# Antibody substitutions against a biotin carboxylase N-terminal domain

The target is a biotin carboxylase N-terminal domain-containing protein from Enterobacteriaceae.

Target sequence (residues cited without a prefix): MKFSKILVANRGEIAVRVMQTAKAMGYQTVAVYSDADRNARHVQEADEAVYIGASKVSESYLSIAKIIEACKKTGADAVHPGYGFLSENTVFAQACIANQITFI

Starting antibody Fv (heavy chain H: and light chain L:, each numbered sequentially): VH: EVQLVESGGGLVKPGGSLRLSCAASGFTFSKYRMSWVRQTPEKRLEWVATIFNVGGRAYFPDSVQGRFTISRDNAKNSLYLQMNSLRAEDTAVYYCARNYTGIASSAFDSWGQGTTVTVSS VL: DIVMTQTPLSLSVTPGQPASISCKSSQSVLFLGEYDDLNWYLQKPGQSPQLLIYLASKRASGVPDRFSGSGSGTDFTLKISRVEAEDVGVYYCLQTRSLRQTFGGGTKVEIK

Here is the predicted structure of the unmutated complex.
């Protein structure tokens, strides 16, 4: 089963690097961002972007529910968590599977 | 300048089929989610289909689910609506609409002129 | 589906006077706890709908500042500070919180 749109659940240089690889492989990209990252490079370079909340990571990048809803809103069928944040979170990986979103 | 031009409307009997087309220009079509919105004779607006820009995934309200199909050809900048098993209540002006894909909003930010579909005996 | 209820069904307004239109949703349209996915459209006579307001309160490009949107959660208002002849038409709210997007029933604004 192939996916076509990847939401990058991270920020900064991590997200930019993941997006550059994803674009080179022919995928559409979705950025997420908090208040602190509104004008960040990864937001400007993505094909779409979704605001996910306050600067505090627990209210944004670490919120499984917000990331899943961002996937639904944009039609992303895969999530790349990058490094850190939710990348090692098994509850997040299981939530992605339950919502038919490929966890990369 | 964004332009969306619908075609393919007409008079059709109940149970019949009709295919609508929308020609898009003035923007990068493949980056935008696209939709069809209809306006009934009573001037009610109803969303009837959305297709994402890639992956071919589409969404419909219950009123047309299973009867309508939406497709797009990004190389031809074209959006299509195949309408089957048409009913009198499908009588409406059908608009091609572009969904905003910027920050946070999914509003319909550009609309075509509409094409009229009349379902009548 | 989220039901959108507009009031009043019609307004007759003297030019230069304010107008106010209400839109109420059956469920909160607040996305992610951060922004209200509520939009306002105007359909002038003989034209297609045009976007006026998105995210409850943000004016679309080219929309005069006499139009303003407010409200949150389930209760929203569109205000026209001074109605002009070009503002005649039918106004619709639209929620885009859900992929199953739904319009209000419309409010006709006429000049007295």
């Amino acid at each position: 089963m192939k996916f076509s749109k990847i939401l990058v659940a991270n920020r900064g240089e991590i997200a930019v690097r993941v997006m550059q690889t994803a674009k080179a492989m022919g995928y559409q990209t979705v950025a997420v961002y908090s208040d602190a990252d509104r004008n960040a490079r990864h937001v400007q370079e993505a094909d779409e972007a979704v605001y996910i909340g306050a600067s505090k990571v627990s209210e944004s990048y670490l919120s499984i529910a917000k990331i899943i809803e961002a996937c639904k809103k944009t039609g992303a069928d895969a999530v790349h968590p990058g490094y850190g944040f939710l990348s090692e979170n098994t509850v997040f990986a299981q939530a992605c599977i339950a919502n038919q979103i490929t966890f990369i | 300048e964004v332009q969306l031009v619908e075609s393919g409307g007409g008079l059709v009997k109940p149970g019949g089929s009709l295919r609508l087309s929308c020609a898009a220009s003035g923007f990068t079509f493949s980056k935008y989610r696209m939709s069809w919105v209809r306006q009934t004779p009573e001037k009610r607006l109803e969303w009837v289909a959305t297709i994402f820009n890639v992956g071919g995934r589409a969404y419909f309200p219950d009123s047309v689910q299973g009867r309508f199909t939406i497709s797009r050809d990004n190389a031809k900048n074209s959006l299509y609506l195949q309408m089957n098993s048409l009913r009198a209540e499908d009588t409406a002006v059908y608009y091609c609409a572009r969904n905003y894909t910027g920050i946070a909003s999914s509003a319909f930010d550009s609309w075509g002129q509409g094409t009229t579909v009349t379902v009548s005996s | 589906d989220i039901v959108m209820t507009q009031t009043p069904l019609s307004l007759s307004v003297t030019p230069g006077q304010p107008a106010s239109i209400s839109c109420k949703s059956s469920q909160s349209v607040l996305f992610l706890g951060e922004y209200d996915d509520l939009n306002w459209y105007l359909q002038k006579p003989g034209q297609s709908p045009q976007l006026l307001i998105y995210l409850a309160s943000k004016r679309a490009s080219g929309v005069p500042d006499r139009f303003s949107g407010s409200g949150s959660g389930t209760d929203f208002t569109l205000k026209i500070s001074r109605v002009e002849a070009e503002d005649v038409g039918v106004y619709y709210c639209l929620q885009t919180r859900s992929l199953r997007q739904t319009f209000g029933g419309g409010t006709k604004v006429e000049i007295k």

Every structure and binding outcome described here is a computational prediction, not a measurement.

## H:S30->T, H:R33->K, H:S106->L and L:Q101->L

The mutant combining H:S30->T, H:R33->K, H:S106->L and L:Q101->L outperforms the starting design in silico and becomes the incumbent. In CDR-H1, H:R33 hydrogen-bonds to the backbone of target K73, whereas H:K33 forms a salt bridge with E48 and rests against T74, despite the nearby positive charge of K5. In CDR-H3, leucine turns a glancing contact with K73 into packing, plausibly against the lysine's aliphatic stem. H:T30 only grazes Q28, and neither residue at L:101 engages the target. Elsewhere, L:E34 gains a salt bridge with R38 while some packing is lost. No single substitution can be credited.

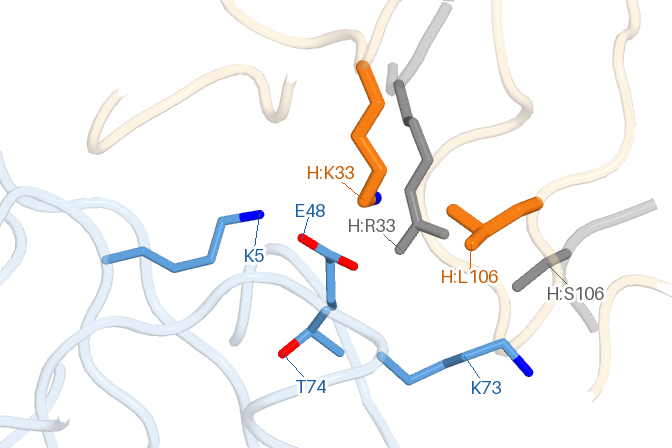
H:R33->K and H:S106->L near K5, E48, K73 and T74, with old side chains gray, new ones orange and target residues blue. Here and below, any dashes link polar atoms that lie close in one sampled model; some don't hold up in repeat predictions, and the text doesn't count them.

## L:L99->W

L:L99->W, in CDR-L3, is expected to hurt, and the incumbent stays. The leucine lies against K72, but the tryptophan meets N39 and Q44 in a different binding pose. The bulky indole may not fit the original arrangement.

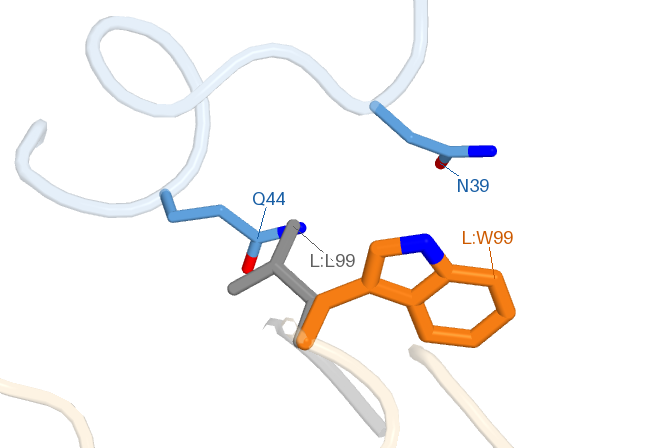
L:L99->W with N39 and Q44, the old binder superimposed on the new pose.

## H:V54->H, H:R57->N, H:L106->D and L:Y35->V

Together, H:V54->H, H:R57->N, H:L106->D and L:Y35->V underperform badly in silico and are discarded. In the incumbent, H:V54 packs against S4 and K5, H:R57 hydrogen-bonds to the Q100 backbone, H:L106 covers K73, and L:Y35 both packs and hydrogen-bonds with Y51. The mutant cannot be placed reliably on the target, so the damage cannot be apportioned.

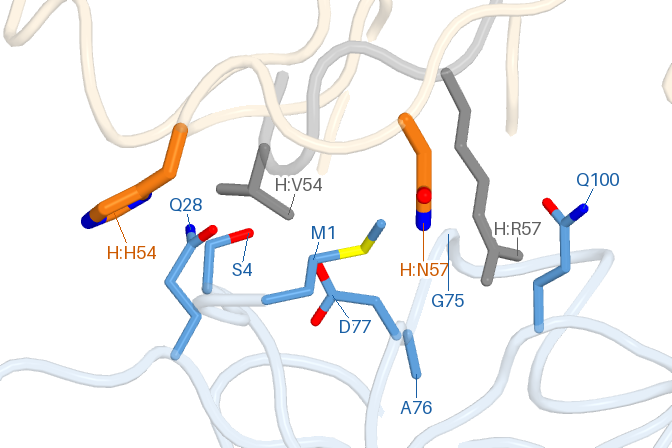
H:R57->N and H:V54->H near S4, Q28, G75, D77 and Q100.

## H:L106->A

With H:L106->A alone, the mutant is inferior by the score, so leucine is retained. Alanine no longer reaches K73, and H:K33 loses its contacts with E48 and T74, along with its proximity to K5. The leucine therefore seems both to supply packing and to steady the neighboring interface.

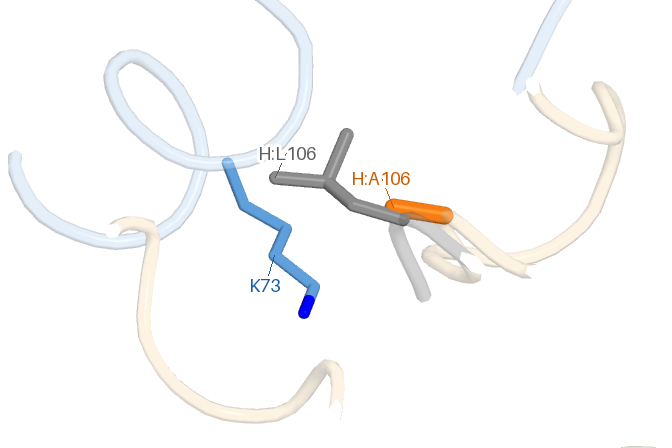
H:L106->A beside K73.

## H:V54->S and L:E34->W

The pairing of H:V54->S with L:E34->W is expected to hurt severely and is not kept. Serine offers less nonpolar surface than the valine lying against S4 and K5. Tryptophan removes the charge of a CDR-L1 glutamate that pairs with R38 and packs against Y51. Either change could matter, but no dependable pose emerges to distinguish them.

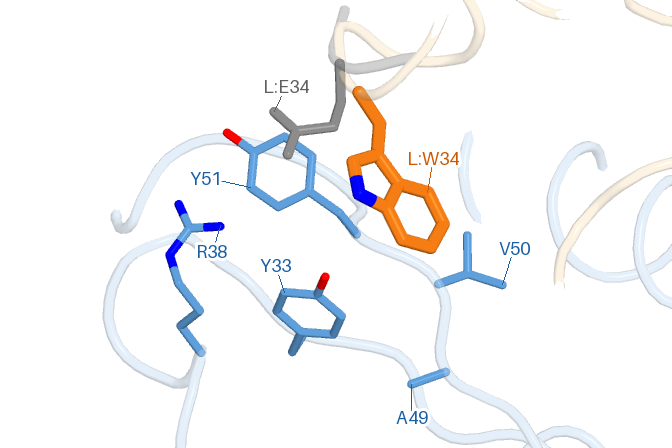
L:E34->W near Y33, R38, V50 and Y51.

## H:G102->R and L:R97->K

Introducing H:G102->R and L:R97->K gives a mutant that is superior by the score and becomes the incumbent. In CDR-H3, the glycine merely skirts D47, E48 and A49. The arginine hydrogen-bonds to the backbone of V43, A46 and D47, and its own main chain bonds with that of A49. Its guanidinium is well suited to exposed carbonyls where a helix gives way to a loop.

In CDR-L3, L:R97 only brushes E69 and K73, whereas L:K97 bonds to K73 through its backbone. H:A104 also gains a main-chain bond with A49, and L:L32 and L:E34 gain packing against I52, though the R38 salt bridge disappears. The new hydrogen bonds plausibly explain the gain, but neither substitution is tested alone.

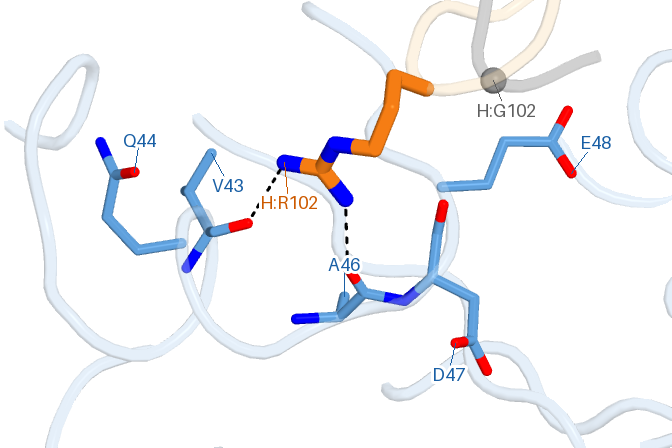
H:G102->R with V43, Q44, A46, D47 and E48.

## L:Y35->E

L:Y35->E performs about as well as the incumbent in silico and is not adopted. Glutamate in this CDR-L1 position packs against Y51 as tyrosine does, although L:F31 loses contact with E69. An aromatic ring appears dispensable here.

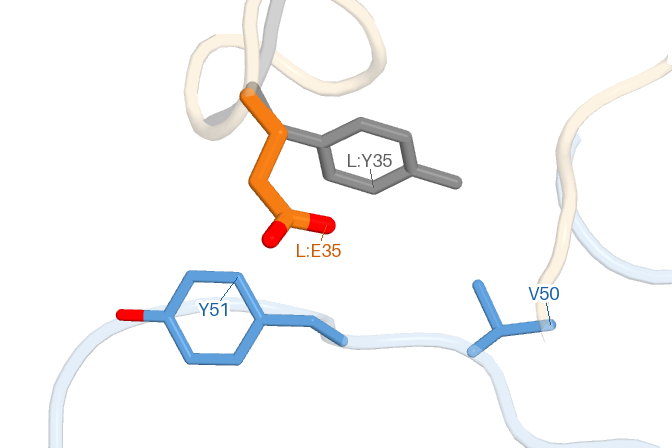
L:Y35->E beside V50 and Y51.

## L:L32->G

L:L32->G makes the mutant far inferior by the score, and the incumbent stands. This CDR-L1 leucine nestles among I52, K66 and E69, while glycine makes only faint contact with Y51. Removing the side chain probably leaves a nonpolar patch uncovered and may loosen the loop.

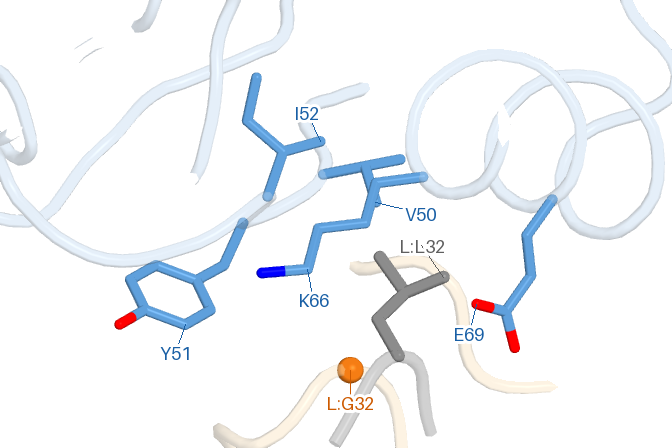
L:L32->G near Y51, I52, K66 and E69.

## H:R102->L, H:A104->M, L:F31->H and L:L32->E

The combination of H:R102->L, H:A104->M, L:F31->H and L:L32->E underperforms by a wide margin in silico and is dropped. No reliable pose results, leaving the cause uncertain. Leucine cannot reproduce the side-chain hydrogen bonds of H:R102, and methionine adds bulk where H:A104 meets A49 and V50. Histidine is more polar than the L:F31 ring against E69 and K73, and glutamate at L:32 would bring like charge toward E69.

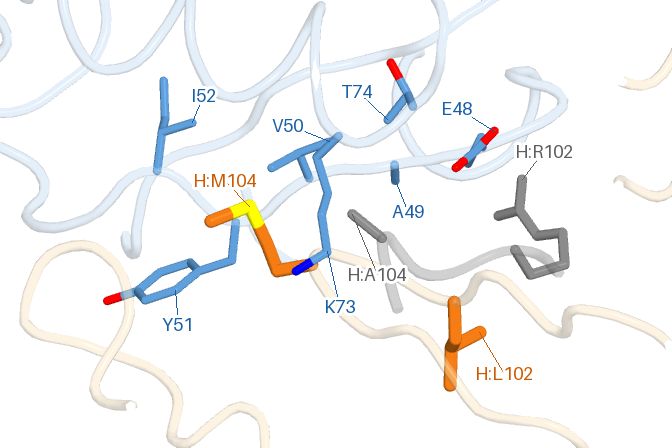
H:A104->M and H:R102->L near E48, A49, V50 and K73, superimposed on the earlier design's pose.

## H:R57->K and L:D37->T

A large loss of binding is expected from H:R57->K with L:D37->T, so neither is carried forward. H:R57, in CDR-H2, lies only loosely against A76, D77 and Q100, while L:D37, in CDR-L1, forms a salt bridge with K73. Threonine cannot supply that charge, but the mutant's placement is uncertain, and the lysine may also contribute.

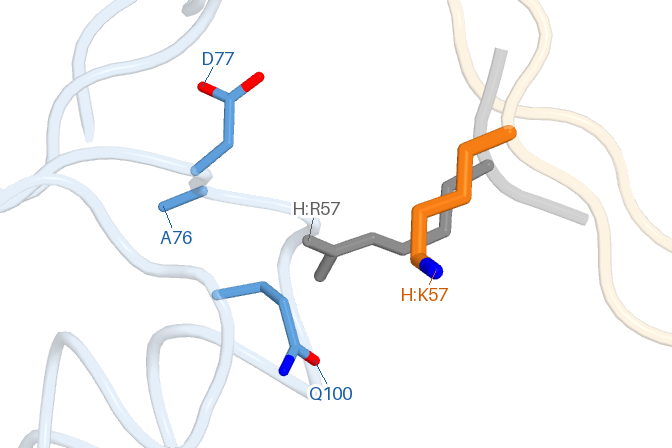
H:R57->K near A76, D77 and Q100, superimposed on the earlier design's pose.

## H:R57->S

On its own, H:R57->S is greatly inferior by the score, and arginine stays. Serine makes no lasting contact, and H:R102 loses its main-chain bond with A49. The arginine's light contacts hardly explain so large an effect, although its reach toward acidic D77 may help orient the antibody.

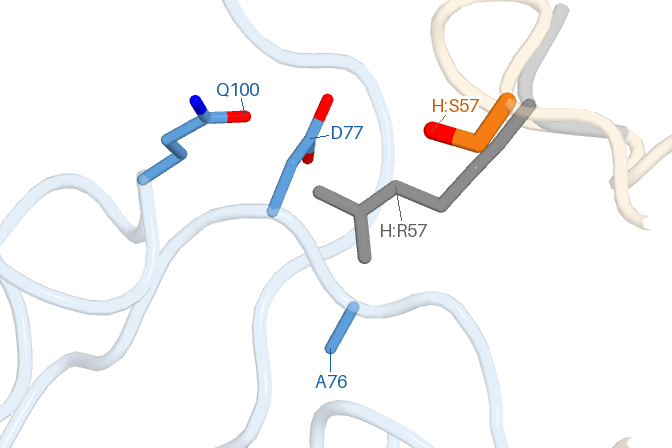
H:R57->S near A76, D77 and Q100.

## L:E34->H

The L:E34->H mutant strongly underperforms the incumbent in silico and is set aside. Glutamate lies along Y51, I52 and G53 and forms a salt bridge with K66; histidine keeps only the Y51 contact. H:R102 also loses its bond to V43, and L:F31 its packing against E69. A flexible acidic side chain seems to anchor this edge better than a largely neutral ring.

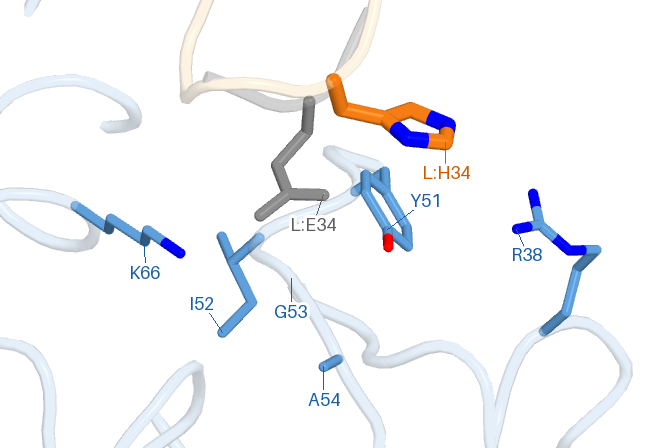
L:E34->H with Y51, I52, G53 and K66.

## H:N53->R

H:N53->R, in CDR-H2, is expected to hurt considerably and is not retained. Asparagine hydrogen-bonds to K5 and Q28. Arginine instead bonds and packs with S4 and forms a salt bridge with D77. H:R57 gains a bond to the Q100 backbone, but H:V54 loses its packing against S4 and K5. The new polar contacts apparently cannot replace the close fit of the compact amide and its neighbor.

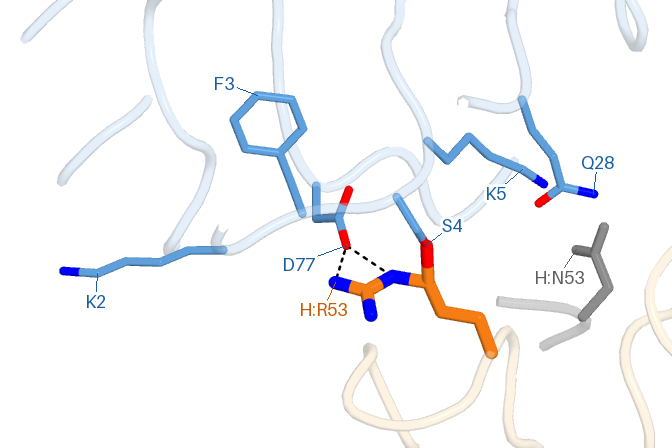
H:N53->R with S4, K5, Q28 and D77.

## H:Y100->M

H:Y100->M, in CDR-H3, is expected to help, and this mutant becomes the incumbent. Neither side chain holds a persistent contact with the target, and the only change at the interface is that L:L99 stops packing against K73. Contacts do not explain the gain; an effect on loop conformation is possible.

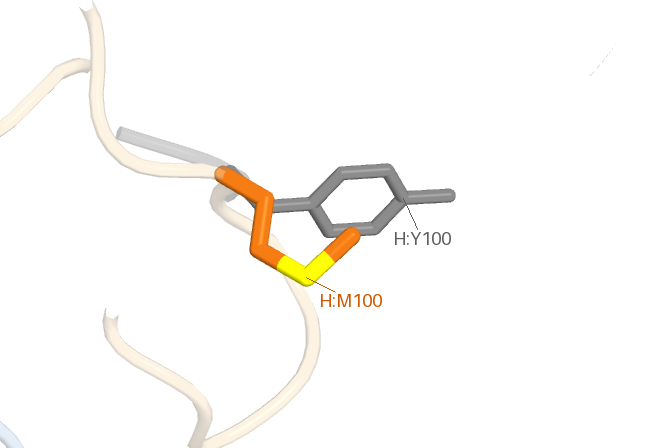
H:Y100->M, with no target residue close enough to be drawn.

## L:L32->F

With L:L32->F, the mutant is much inferior by the score, so leucine remains. Phenylalanine keeps the contacts with I52, K66 and E69 and adds Y51. Elsewhere, H:A104 and H:L106 engage K73, and L:F31 reaches V50. However, L:E34 loses its packing against I52 and G53, and H:K31 its salt bridge with D47. Taken with the glycine result, this suggests a site sized for leucine, where extra bulk displaces neighbors.

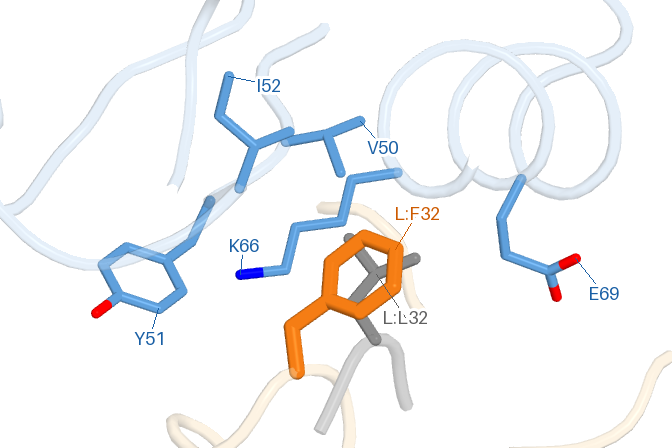
L:L32->F among Y51, I52, K66 and E69.

## H:N53->S, H:T101->S, H:A104->Y and H:L106->I

The mutant carrying H:N53->S, H:T101->S, H:A104->Y and H:L106->I underperforms heavily in silico and is discarded. Its binding mode is unresolved, so no substitution can be singled out. Serine may be too short to reach K5 and Q28 as H:N53 does, and tyrosine may crowd V50, against which H:A104 packs. In the incumbent, H:T101 and H:L106 only graze E48 and K73, respectively.

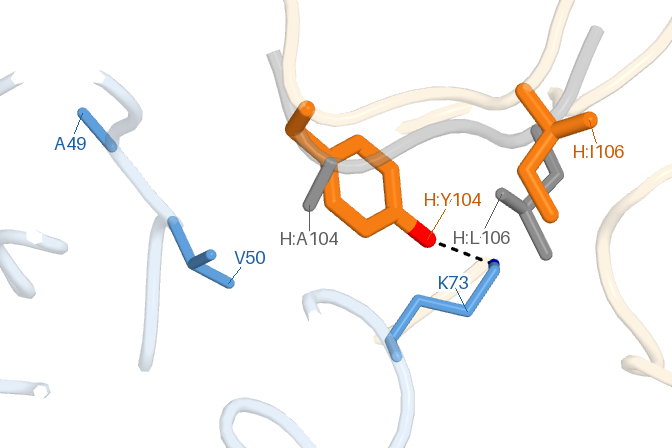
H:A104->Y and H:L106->I near A49, V50 and K73.

## The final design and the target's preferences

The best design carries H:S30->T, H:R33->K, H:Y100->M, H:G102->R, H:S106->L, L:R97->K and L:Q101->L. It far outperforms the starting antibody in silico, and its interface is predicted with confidence.

Final sequence: VH: EVQLVESGGGLVKPGGSLRLSCAASGFTFTKYKMSWVRQTPEKRLEWVATIFNVGGRAYFPDSVQGRFTISRDNAKNSLYLQMNSLRAEDTAVYYCARNMTRIASLAFDSWGQGTTVTVSS VL: DIVMTQTPLSLSVTPGQPASISCKSSQSVLFLGEYDDLNWYLQKPGQSPQLLIYLASKRASGVPDRFSGSGSGTDFTLKISRVEAEDVGVYYCLQTKSLRLTFGGGTKVEIK

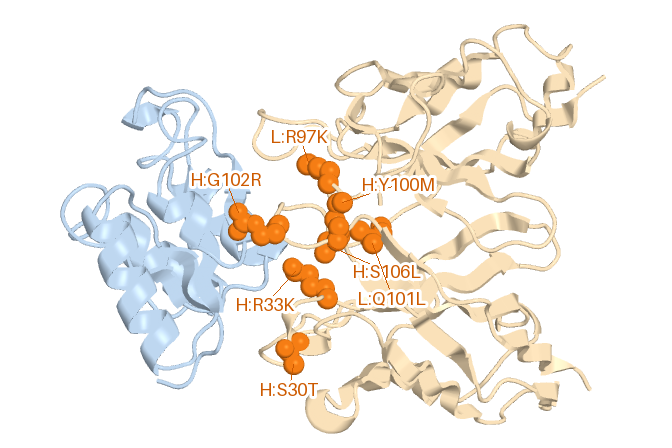
The whole final complex, with the target pale blue, the binder pale orange and side chains that differ from the start as orange spheres.

On the heavy chain, the predictions favor a long hydrogen-bond donor, H:R102, against the backbone of V43, A46 and D47, with lysines at H:31 and H:33 facing D47 and E48. They favor a compact amide at H:53 for K5 and Q28, in a loop where H:F52 covers K73 to G75 and H:V54 meets S4 and K5. H:R57, H:M100 and H:L106 are preferred despite little or no direct contact in the final model.

On the light chain, the predictions favor a medium aliphatic side chain at L:32, among I52, K66 and E69, and an acid at L:34 for K66. Target K73 is a focal point, met by the charge of L:D37, the ring of L:F31 and the backbones of L:T96 and L:K97. L:35 accepts either tyrosine or glutamate.

The modelled results argue against glycine or phenylalanine at L:32, histidine at L:34, tryptophan at L:99, arginine at H:53, and truncation of H:R57 or H:L106. Added contacts appear unhelpful on this surface when they come at the expense of the neighbors' fit.